Replacements in a minibinder against a DUF2007 domain-containing protein

The target was a DUF2007 domain-containing protein from Gammaproteobacteria, and the sequence used may represent only one domain of it. The site combined a helical surface, mixing aliphatic and polar side chains, with a C-terminal stretch bearing aromatic, cysteine and acidic residues.

Target sequence: MKKVFTHQNSLIVGNARNLLQEQGIATELRNEFASSAMGETAPLETWPELWVGDADYARAREILNTALVAADAADWTCGSCGETNGGAFECCWHCEAPRPGA

Starting binder, a helical design of 81 residues: SKLELFEKLSKRFIELAKERGKAKSEEIEKKLRIISDNIGKLFLGGKSFNPLYEILESSKPDEEKYKEIEKIFSEMMKALQ

Backbone model:
Amino acid sequence: MKKVFTHQNSLIVGNARNLLQEQGIATELRNEFASSAMGETAPLETWPELWVGDADYARAREILNTALVAADAADWTCGSCGETNGGAFECCWHCEAPRPGA
Amino acid sequence: SKLELFEKLSKRFIELAKERGKAKSEEIEKKLRIISDNIGKLFLGGKSFNPLYEILESSKPDEEKYKEIEKIFSEMMKALQ
């Protein structure tokens, strides 16, 4: 098995796990209680970790990397309410209007 | 910036969570689901589960739910700094 993702926030690791499971990739979560037991700034080696089988590693890494890039995509402005939205948002957070051109 | 968006979304989430506690409505539930998904999408794009809404559905007293969510938001904010 190989480590494919880690983050100090356990909910972010949980979101990564859900993303891979939706694609049919089996996962193993390690150190799942480290952030709650050690506080917000735990050392890196104690962060929650997401592991996959060796055969799934390349595909899992590609899926997660695509999701990380999407989270950093350019903001967009809602045409209905004027609020700024993150690049990965499919609906406006404020008025729920769908993203233009999606 | 992600930090500015996170501050707006987290504040709005708490406001809606308190309205939900007064009287549930399908409109408020939809708004909470969208905001919780968008908070998660600041870190990982694509369709993913965000457990913030699960805390709201738990059997804890409302004040404990709000404190737990605020602690989670404090931890997530540090990850954006």

All structures and effects on binding were computed predictions, not measurements. Each mutant carried replacements in the binder only and was compared with the template, the best design up to that point.

The first mutant combined isoleucine 34 to proline, phenylalanine 49 to tryptophan and proline 51 to aspartate, and was predicted to destabilize the complex strongly. The original side chains had rested against target Glu96, Asn18 and Leu11, respectively. No reliable arrangement emerged for the mutant, but proline may have disrupted helix 2, and aspartate would suit a leucine neighbor poorly.

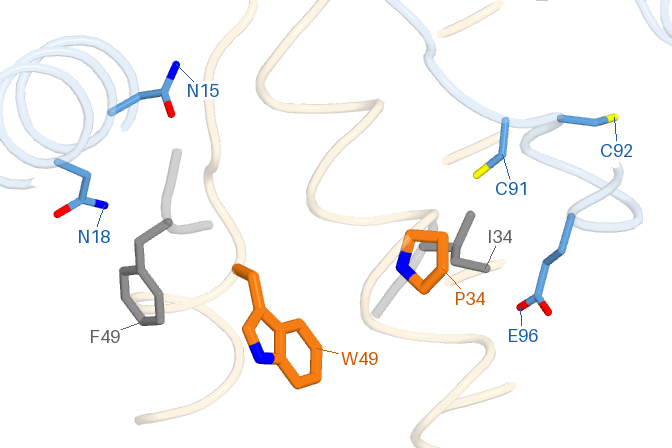
Isoleucine 34 to proline and phenylalanine 49 to tryptophan near target Asn18 and Glu96, with old side chains gray, new ones orange and target residues blue. Dashes in these pictures mark polar contacts in a single prediction; a bond that most other predictions lack is treated as absent in the text.

With isoleucine 35 to leucine and glycine 40 to threonine, the modelled interaction got stronger. Both helix 2 positions had only grazed the target. Now Leu35 packed against target Trp93 and Thr40 against target Asn15, suggesting that they filled small gaps. In the following loop, binder Lys47 gained a salt bridge to target Glu22. This mutant became the template.

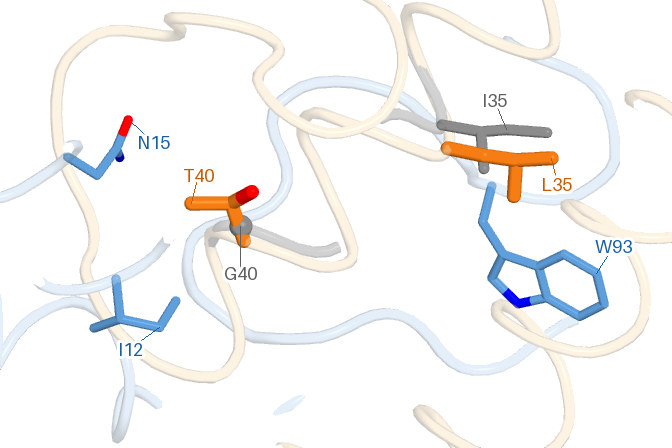
Glycine 40 to threonine and isoleucine 35 to leucine, with target Ile12, Asn15 and Trp93.

Changing glycine 45 to leucine and isoleucine 72 to threonine made the modelled interaction much weaker. Leu45 touched target Ala67 and Ala70 but lacked the glycine's backbone hydrogen bond to Ala67, perhaps because the loop needed glycine's conformational freedom. In helix 4, Thr72 lost the backbone hydrogen bond to target Asn9 and most contact with target Leu11.

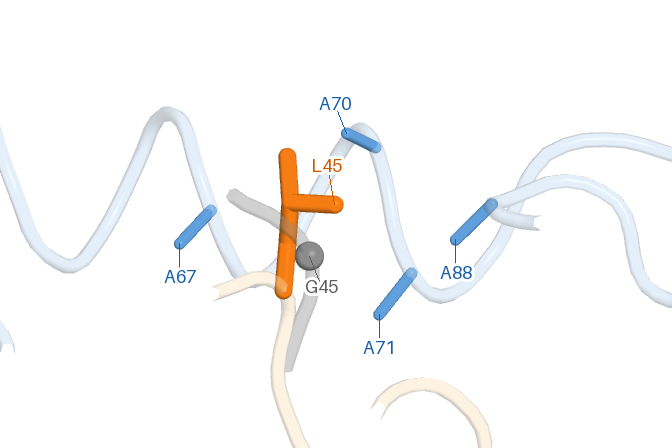
Glycine 45 to leucine beside target Ala67, Ala70 and Ala71.

Lysine 8 to glycine with arginine 12 to glutamine was predicted to destabilize the complex greatly. Both long helix 1 side chains had lain against target Trp93, and Lys8 had formed a salt bridge with target Glu83. The mutant could not be placed with confidence, plausibly because it gave up positive charge and cover for the tryptophan together.

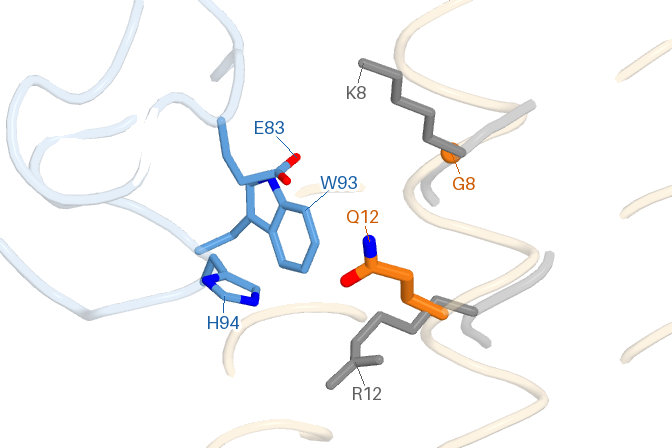
Arginine 12 to glutamine and lysine 8 to glycine near target Glu83, Trp93 and His94.

Lysine 30 to histidine, lysine 41 to phenylalanine and isoleucine 72 to serine were together predicted to stabilize the complex substantially. His30 gave up a salt bridge to target Glu96, while Phe41 placed a ring against target Ala88 and Phe89, where the lysine had packed. Ser72 left target Leu11 but kept the backbone hydrogen bond to target Asn9 and added one from its hydroxyl. Binder Phe43 also reached target His7. The contributions could not be separated, and all three replacements passed into the new template.

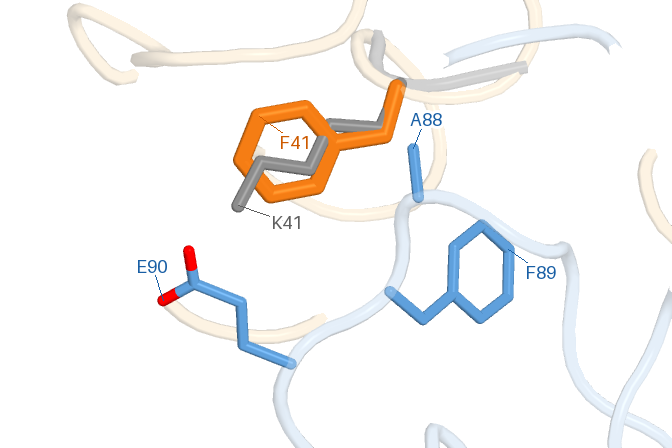
Lysine 41 to phenylalanine beside target Ala88, Phe89 and Glu90.

After asparagine 38 to glutamine and threonine 40 to alanine, the modelled interaction was much weaker. Gln38 in helix 2 retained its contact with target Phe89 and hydrogen bond to the target Cys91 backbone, and also reached target Trp93. Ala40, however, hardly met target Asn15, and binder Lys31 lost its salt bridge to target Glu96. These losses may have outweighed the added packing.

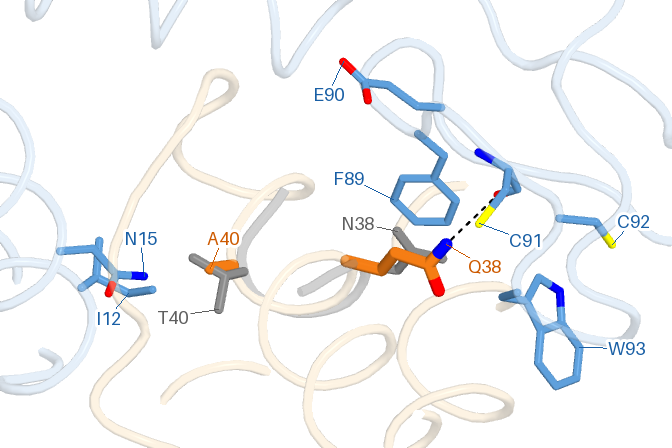
Asparagine 38 to glutamine and threonine 40 to alanine, with target Asn15, Phe89, Cys91 and Trp93.

A mutant bearing lysine 2 to leucine, leucine 9 to lysine and phenylalanine 41 to tyrosine was predicted to destabilize the complex severely. Lys2 had paired with target Asp72, Leu9 had packed against target Phe89 and Trp93, and Phe41 had adjoined target Ala88 and Phe89. No dependable model resulted. Removing a salt bridge while putting charge against aromatic rings was a plausible cause.

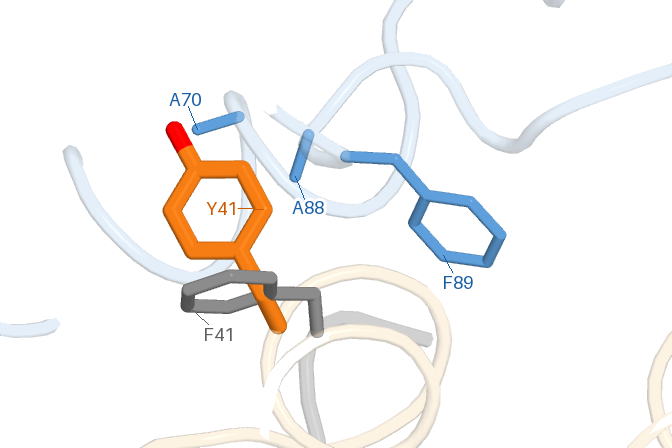
Phenylalanine 41 to tyrosine overlaid on the template's pose, with target Ala70, Ala88 and Phe89.

Asparagine 38 to glutamine, this time with phenylalanine 49 to leucine, weakened the modelled interaction. Gln38 again added target Trp93 to its partners. In the loop, Leu49 kept contact with target Asn18 but lost target Leu19 and the backbone hydrogen bond to target Asn15. The smaller side chain may have covered too little of this helix, although the glutamine could also have contributed.

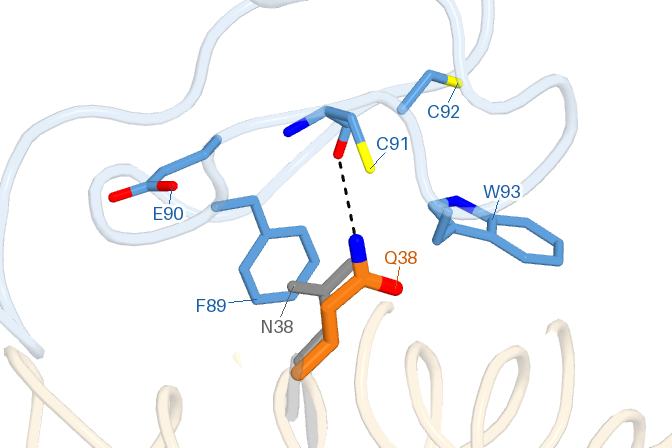
Asparagine 38 to glutamine among target Phe89, Cys91 and Trp93.

Pairing leucine 42 to isoleucine with phenylalanine 49 to tryptophan was predicted to destabilize the complex markedly. Ile42 in helix 2 still met target Phe89. Trp49 exchanged the phenylalanine's contacts for backbone hydrogen bonds to target Asn18 and Glu22, and binder Lys47 lost its hydrogen bond to target Asn15. The larger ring may have displaced the loop.

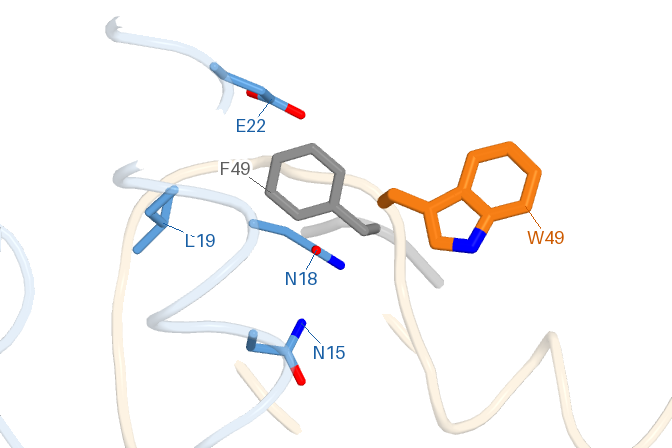
Phenylalanine 49 to tryptophan, with target Asn15, Asn18, Leu19 and Glu22.

Lysine 31 to phenylalanine, isoleucine 34 to tyrosine and phenylalanine 41 to glycine left the modelled interaction far weaker. These helix 2 positions had supplied a salt bridge to target Glu96, packing on target Cys91 and Glu96, and cover for target Ala88 and Phe89. The mutant's placement was uncertain, but it could provide neither the charge pair nor a side chain at position 41.

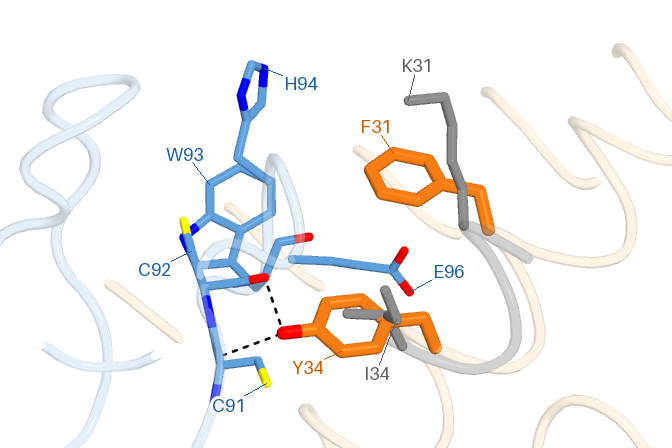
Isoleucine 34 to tyrosine and lysine 31 to phenylalanine near target Cys91, Trp93 and Glu96.

Phenylalanine 41 to threonine plus leucine 44 to phenylalanine was predicted to destabilize the complex considerably. Thr41 reached target Ala88 but no longer Phe89. Loop residue Leu44 had nestled among target Phe5, Ile12, Ala16, Ala67 and Leu68, whereas Phe44 left Ile12 and extended to target Asn15 and Leu19. Neighboring binder residues Thr40 and Phe43 also lost contacts, suggesting that the ring fitted this hydrophobic pocket less well.

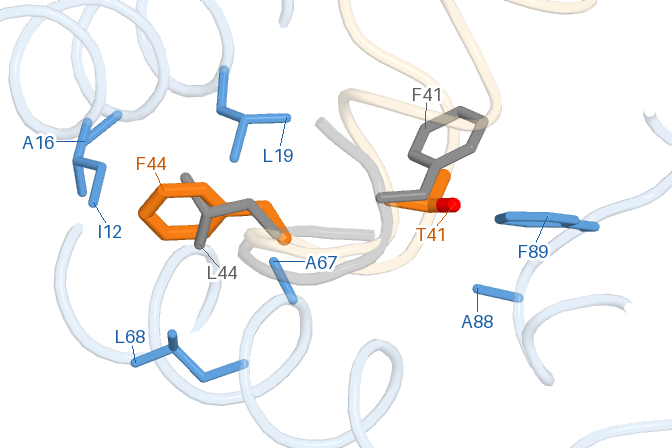
Leucine 44 to phenylalanine and phenylalanine 41 to threonine, with target Ile12, Ala16, Leu68, Ala88 and Phe89.

With phenylalanine 41 to lysine and glutamate 75 to serine, the modelled interaction was essentially unchanged. Lys41 preserved packing on target Ala88 and Phe89 and formed a salt bridge with target Glu90. In helix 4, Ser75 traded a hydrogen bond to target Asn9 for hydrogen bonding with target Gln8. Position 41 therefore appeared not to require a ring, though the replacements might have offset each other. The template was retained.

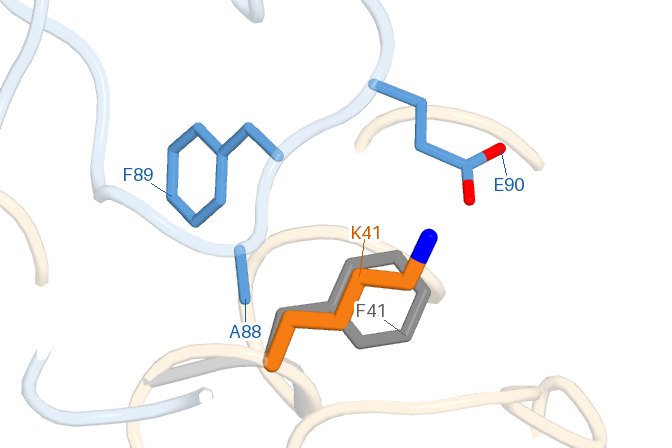
Phenylalanine 41 to lysine beside target Ala88, Phe89 and Glu90.

Leucine 35 to isoleucine, serine 48 to leucine and proline 51 to valine were predicted to destabilize the complex sharply. Leu35 had packed on target Trp93, loop residue Ser48 had brushed target Asn15, and Pro51 in helix 3 had met target Leu11. Without a trustworthy model the cause remained open, but the new side chains may have altered the loop's shape or the fit against the tryptophan.

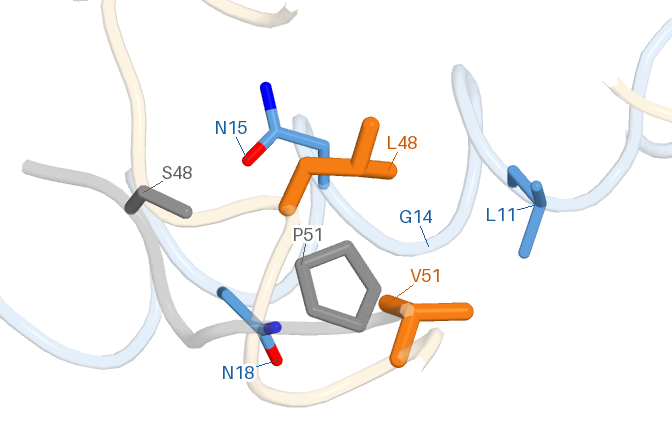
Proline 51 to valine and serine 48 to leucine near target Leu11, Asn15 and Asn18.

The combination of lysine 2 to glutamate, phenylalanine 43 to lysine and glutamate 75 to lysine greatly weakened the modelled interaction. The original residues had engaged target Asp72, target His7 and Ile12, and target Gln8 and Asn9, respectively. No convincing complex was obtained. Glu2 would be expected to repel the aspartate, and Lys43 to bring charge into a largely nonpolar contact.

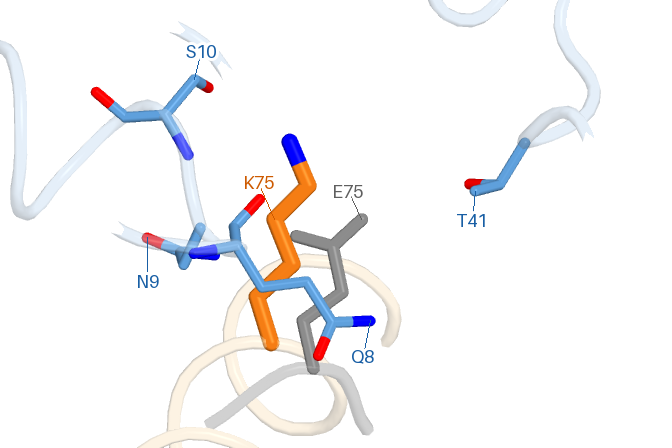
Glutamate 75 to lysine overlaid on the template's pose, with target Gln8, Asn9 and Ser10.

Lysine 8 to arginine with lysine 47 to arginine was predicted to destabilize the complex strongly. Arg8 kept the lysine's partners, target Glu83 and Trp93. Arg47 abandoned target Asn15 and Glu22 for a salt bridge with target Glu90, and binder Phe49 lost contact with target Leu19. Conserving charge apparently did not suffice to hold the loop in place.

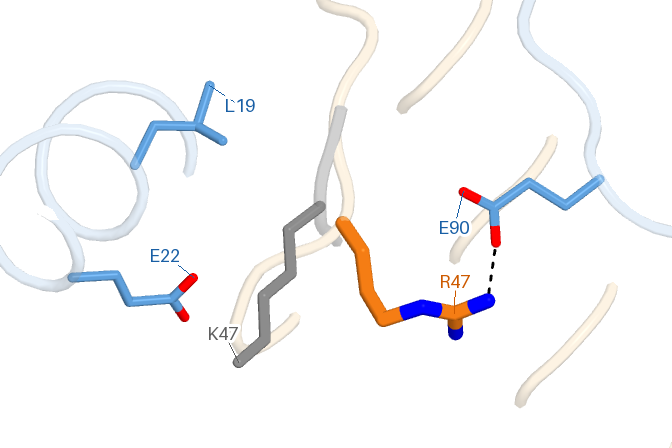
Lysine 47 to arginine, with target Leu19, Glu22 and Glu90.

Serine 1 to threonine and glutamate 75 to glycine gave a much weaker modelled interaction. The N-terminal serine had scarcely reached target Asp75, whereas binder Glu75 had packed against target Gln8 and Asn9 and hydrogen bonded to the latter. Neither new residue kept a stable contact, and binder Ser72 lost its side-chain hydrogen bond to Asn9. Glycine may have loosened both this polar network and helix 4.

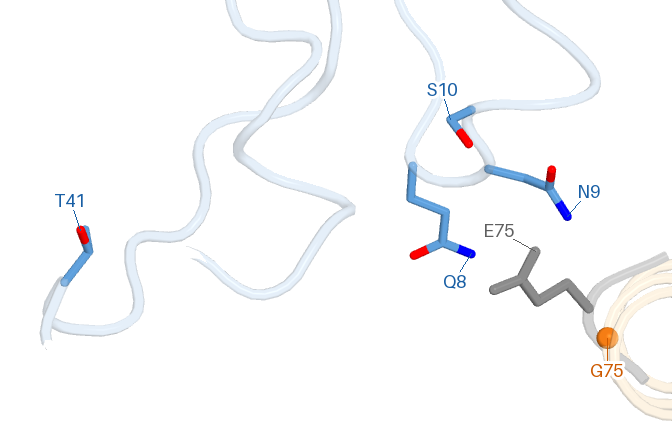
Glutamate 75 to glycine near target Gln8, Asn9 and Ser10.

Introducing lysine 2 to tyrosine, threonine 40 to tryptophan and leucine 44 to tyrosine was predicted to destabilize the complex severely. The template had used these positions for the salt bridge to target Asp72, packing on target Asn15 and filling the pocket by target Phe5. The mutant found no well-defined position, possibly because large rings crowded spaces suited to smaller side chains.

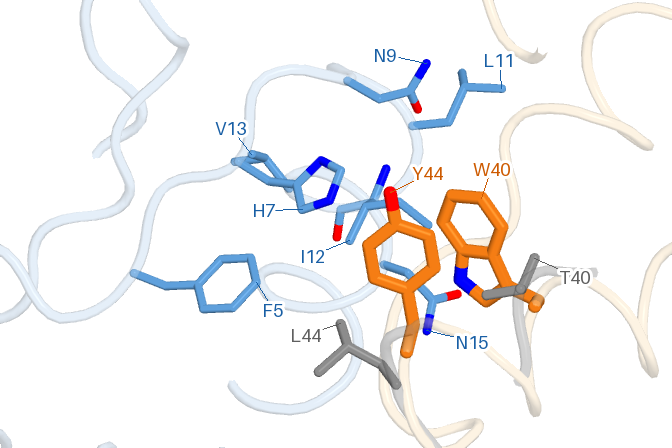
Leucine 44 to tyrosine and threonine 40 to tryptophan overlaid on the template's pose, with target Phe5, Ile12 and Asn15.

When leucine 5 to glutamate, leucine 44 to alanine and serine 72 to asparagine were combined, the modelled interaction became far weaker. Leu5 in helix 1 had rested on target Asn85, Leu44 had occupied the hydrophobic pocket, and Ser72 had hydrogen bonded to target Asn9. The predicted structure was unreliable, but alanine would probably leave much of that pocket empty.

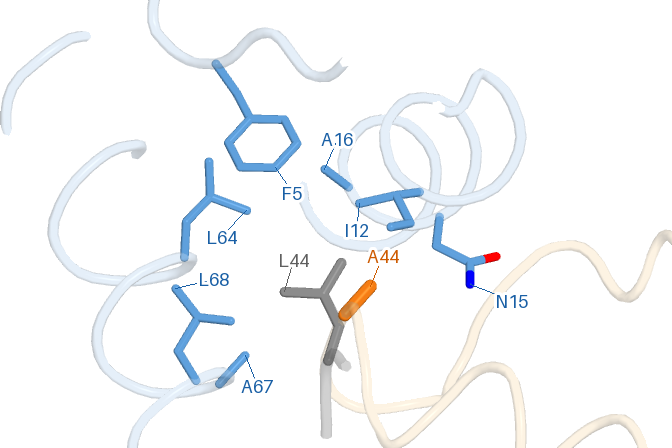
Leucine 44 to alanine among target Phe5, Ile12, Ala16, Ala67 and Leu68.

Lysine 2 to methionine, leucine 42 to phenylalanine and phenylalanine 49 to glutamate were predicted to destabilize the complex greatly. The original side chains had met target Asp72, target Phe89, and target Asn18 and Leu19, respectively. No credible arrangement was found. Methionine could not form the salt bridge, and Glu49 would put an acid near target Leu19 and Glu22.

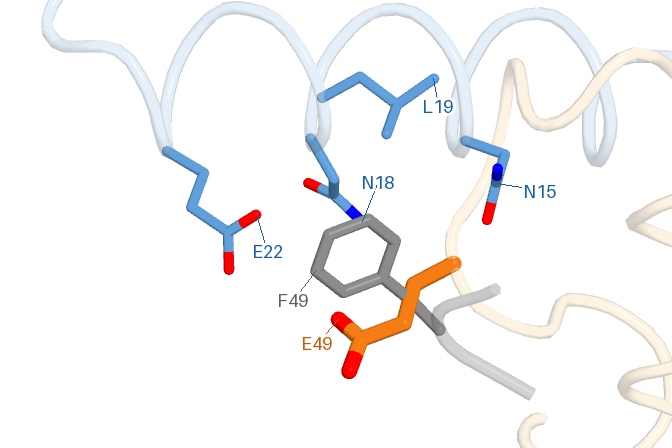
Phenylalanine 49 to glutamate overlaid on the template's pose, with target Asn18, Leu19 and Glu22.

The best design overall carried lysine 30 to histidine, isoleucine 35 to leucine, glycine 40 to threonine, lysine 41 to phenylalanine and isoleucine 72 to serine. Its interface was modelled with confidence, and its predicted interaction was much stronger than that of the starting binder.

Final sequence: SKLELFEKLSKRFIELAKERGKAKSEEIEHKLRILSDNITFLFLGGKSFNPLYEILESSKPDEEKYKEIEKSFSEMMKALQ

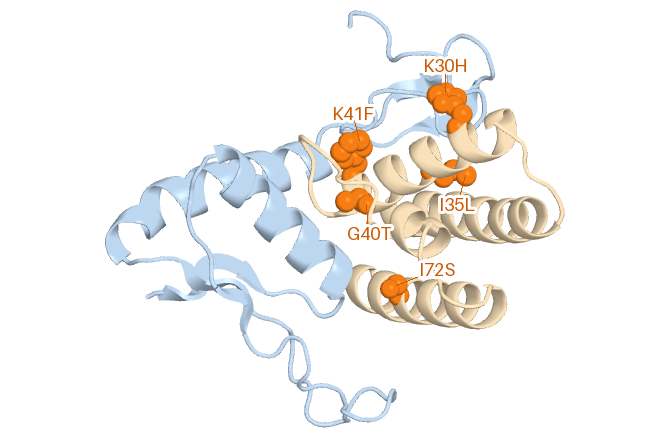
The final complex, with the target pale blue, the binder pale orange and side chains differing from the start as orange spheres.

Because replacements were always combined, preferences at individual positions remained inferences. The predictions favored a binder that covered target Phe89 and Trp93 with Leu9, Leu35 and Leu42, and offered a side chain at position 41 long enough to reach Phe89, either phenylalanine or lysine. On the target's helical surface, they favored binder Leu44 in the hydrophobic pocket, supported by Thr40, Phe43, Gly45 and Phe49. Binder lysines 2, 8, 31 and 47 complemented target Asp72, Glu83, Glu96 and Glu22, respectively. Polar side chains at binder positions 72 and 75 suited target Gln8 and Asn9, while binder Asn38 bonded to the target Cys91 backbone. The predictions argued against resizing binder residues 44 or 49, enlarging Gly45, putting charge into nonpolar contacts, replacing those four lysines, and introducing glycine or proline at helical interface positions.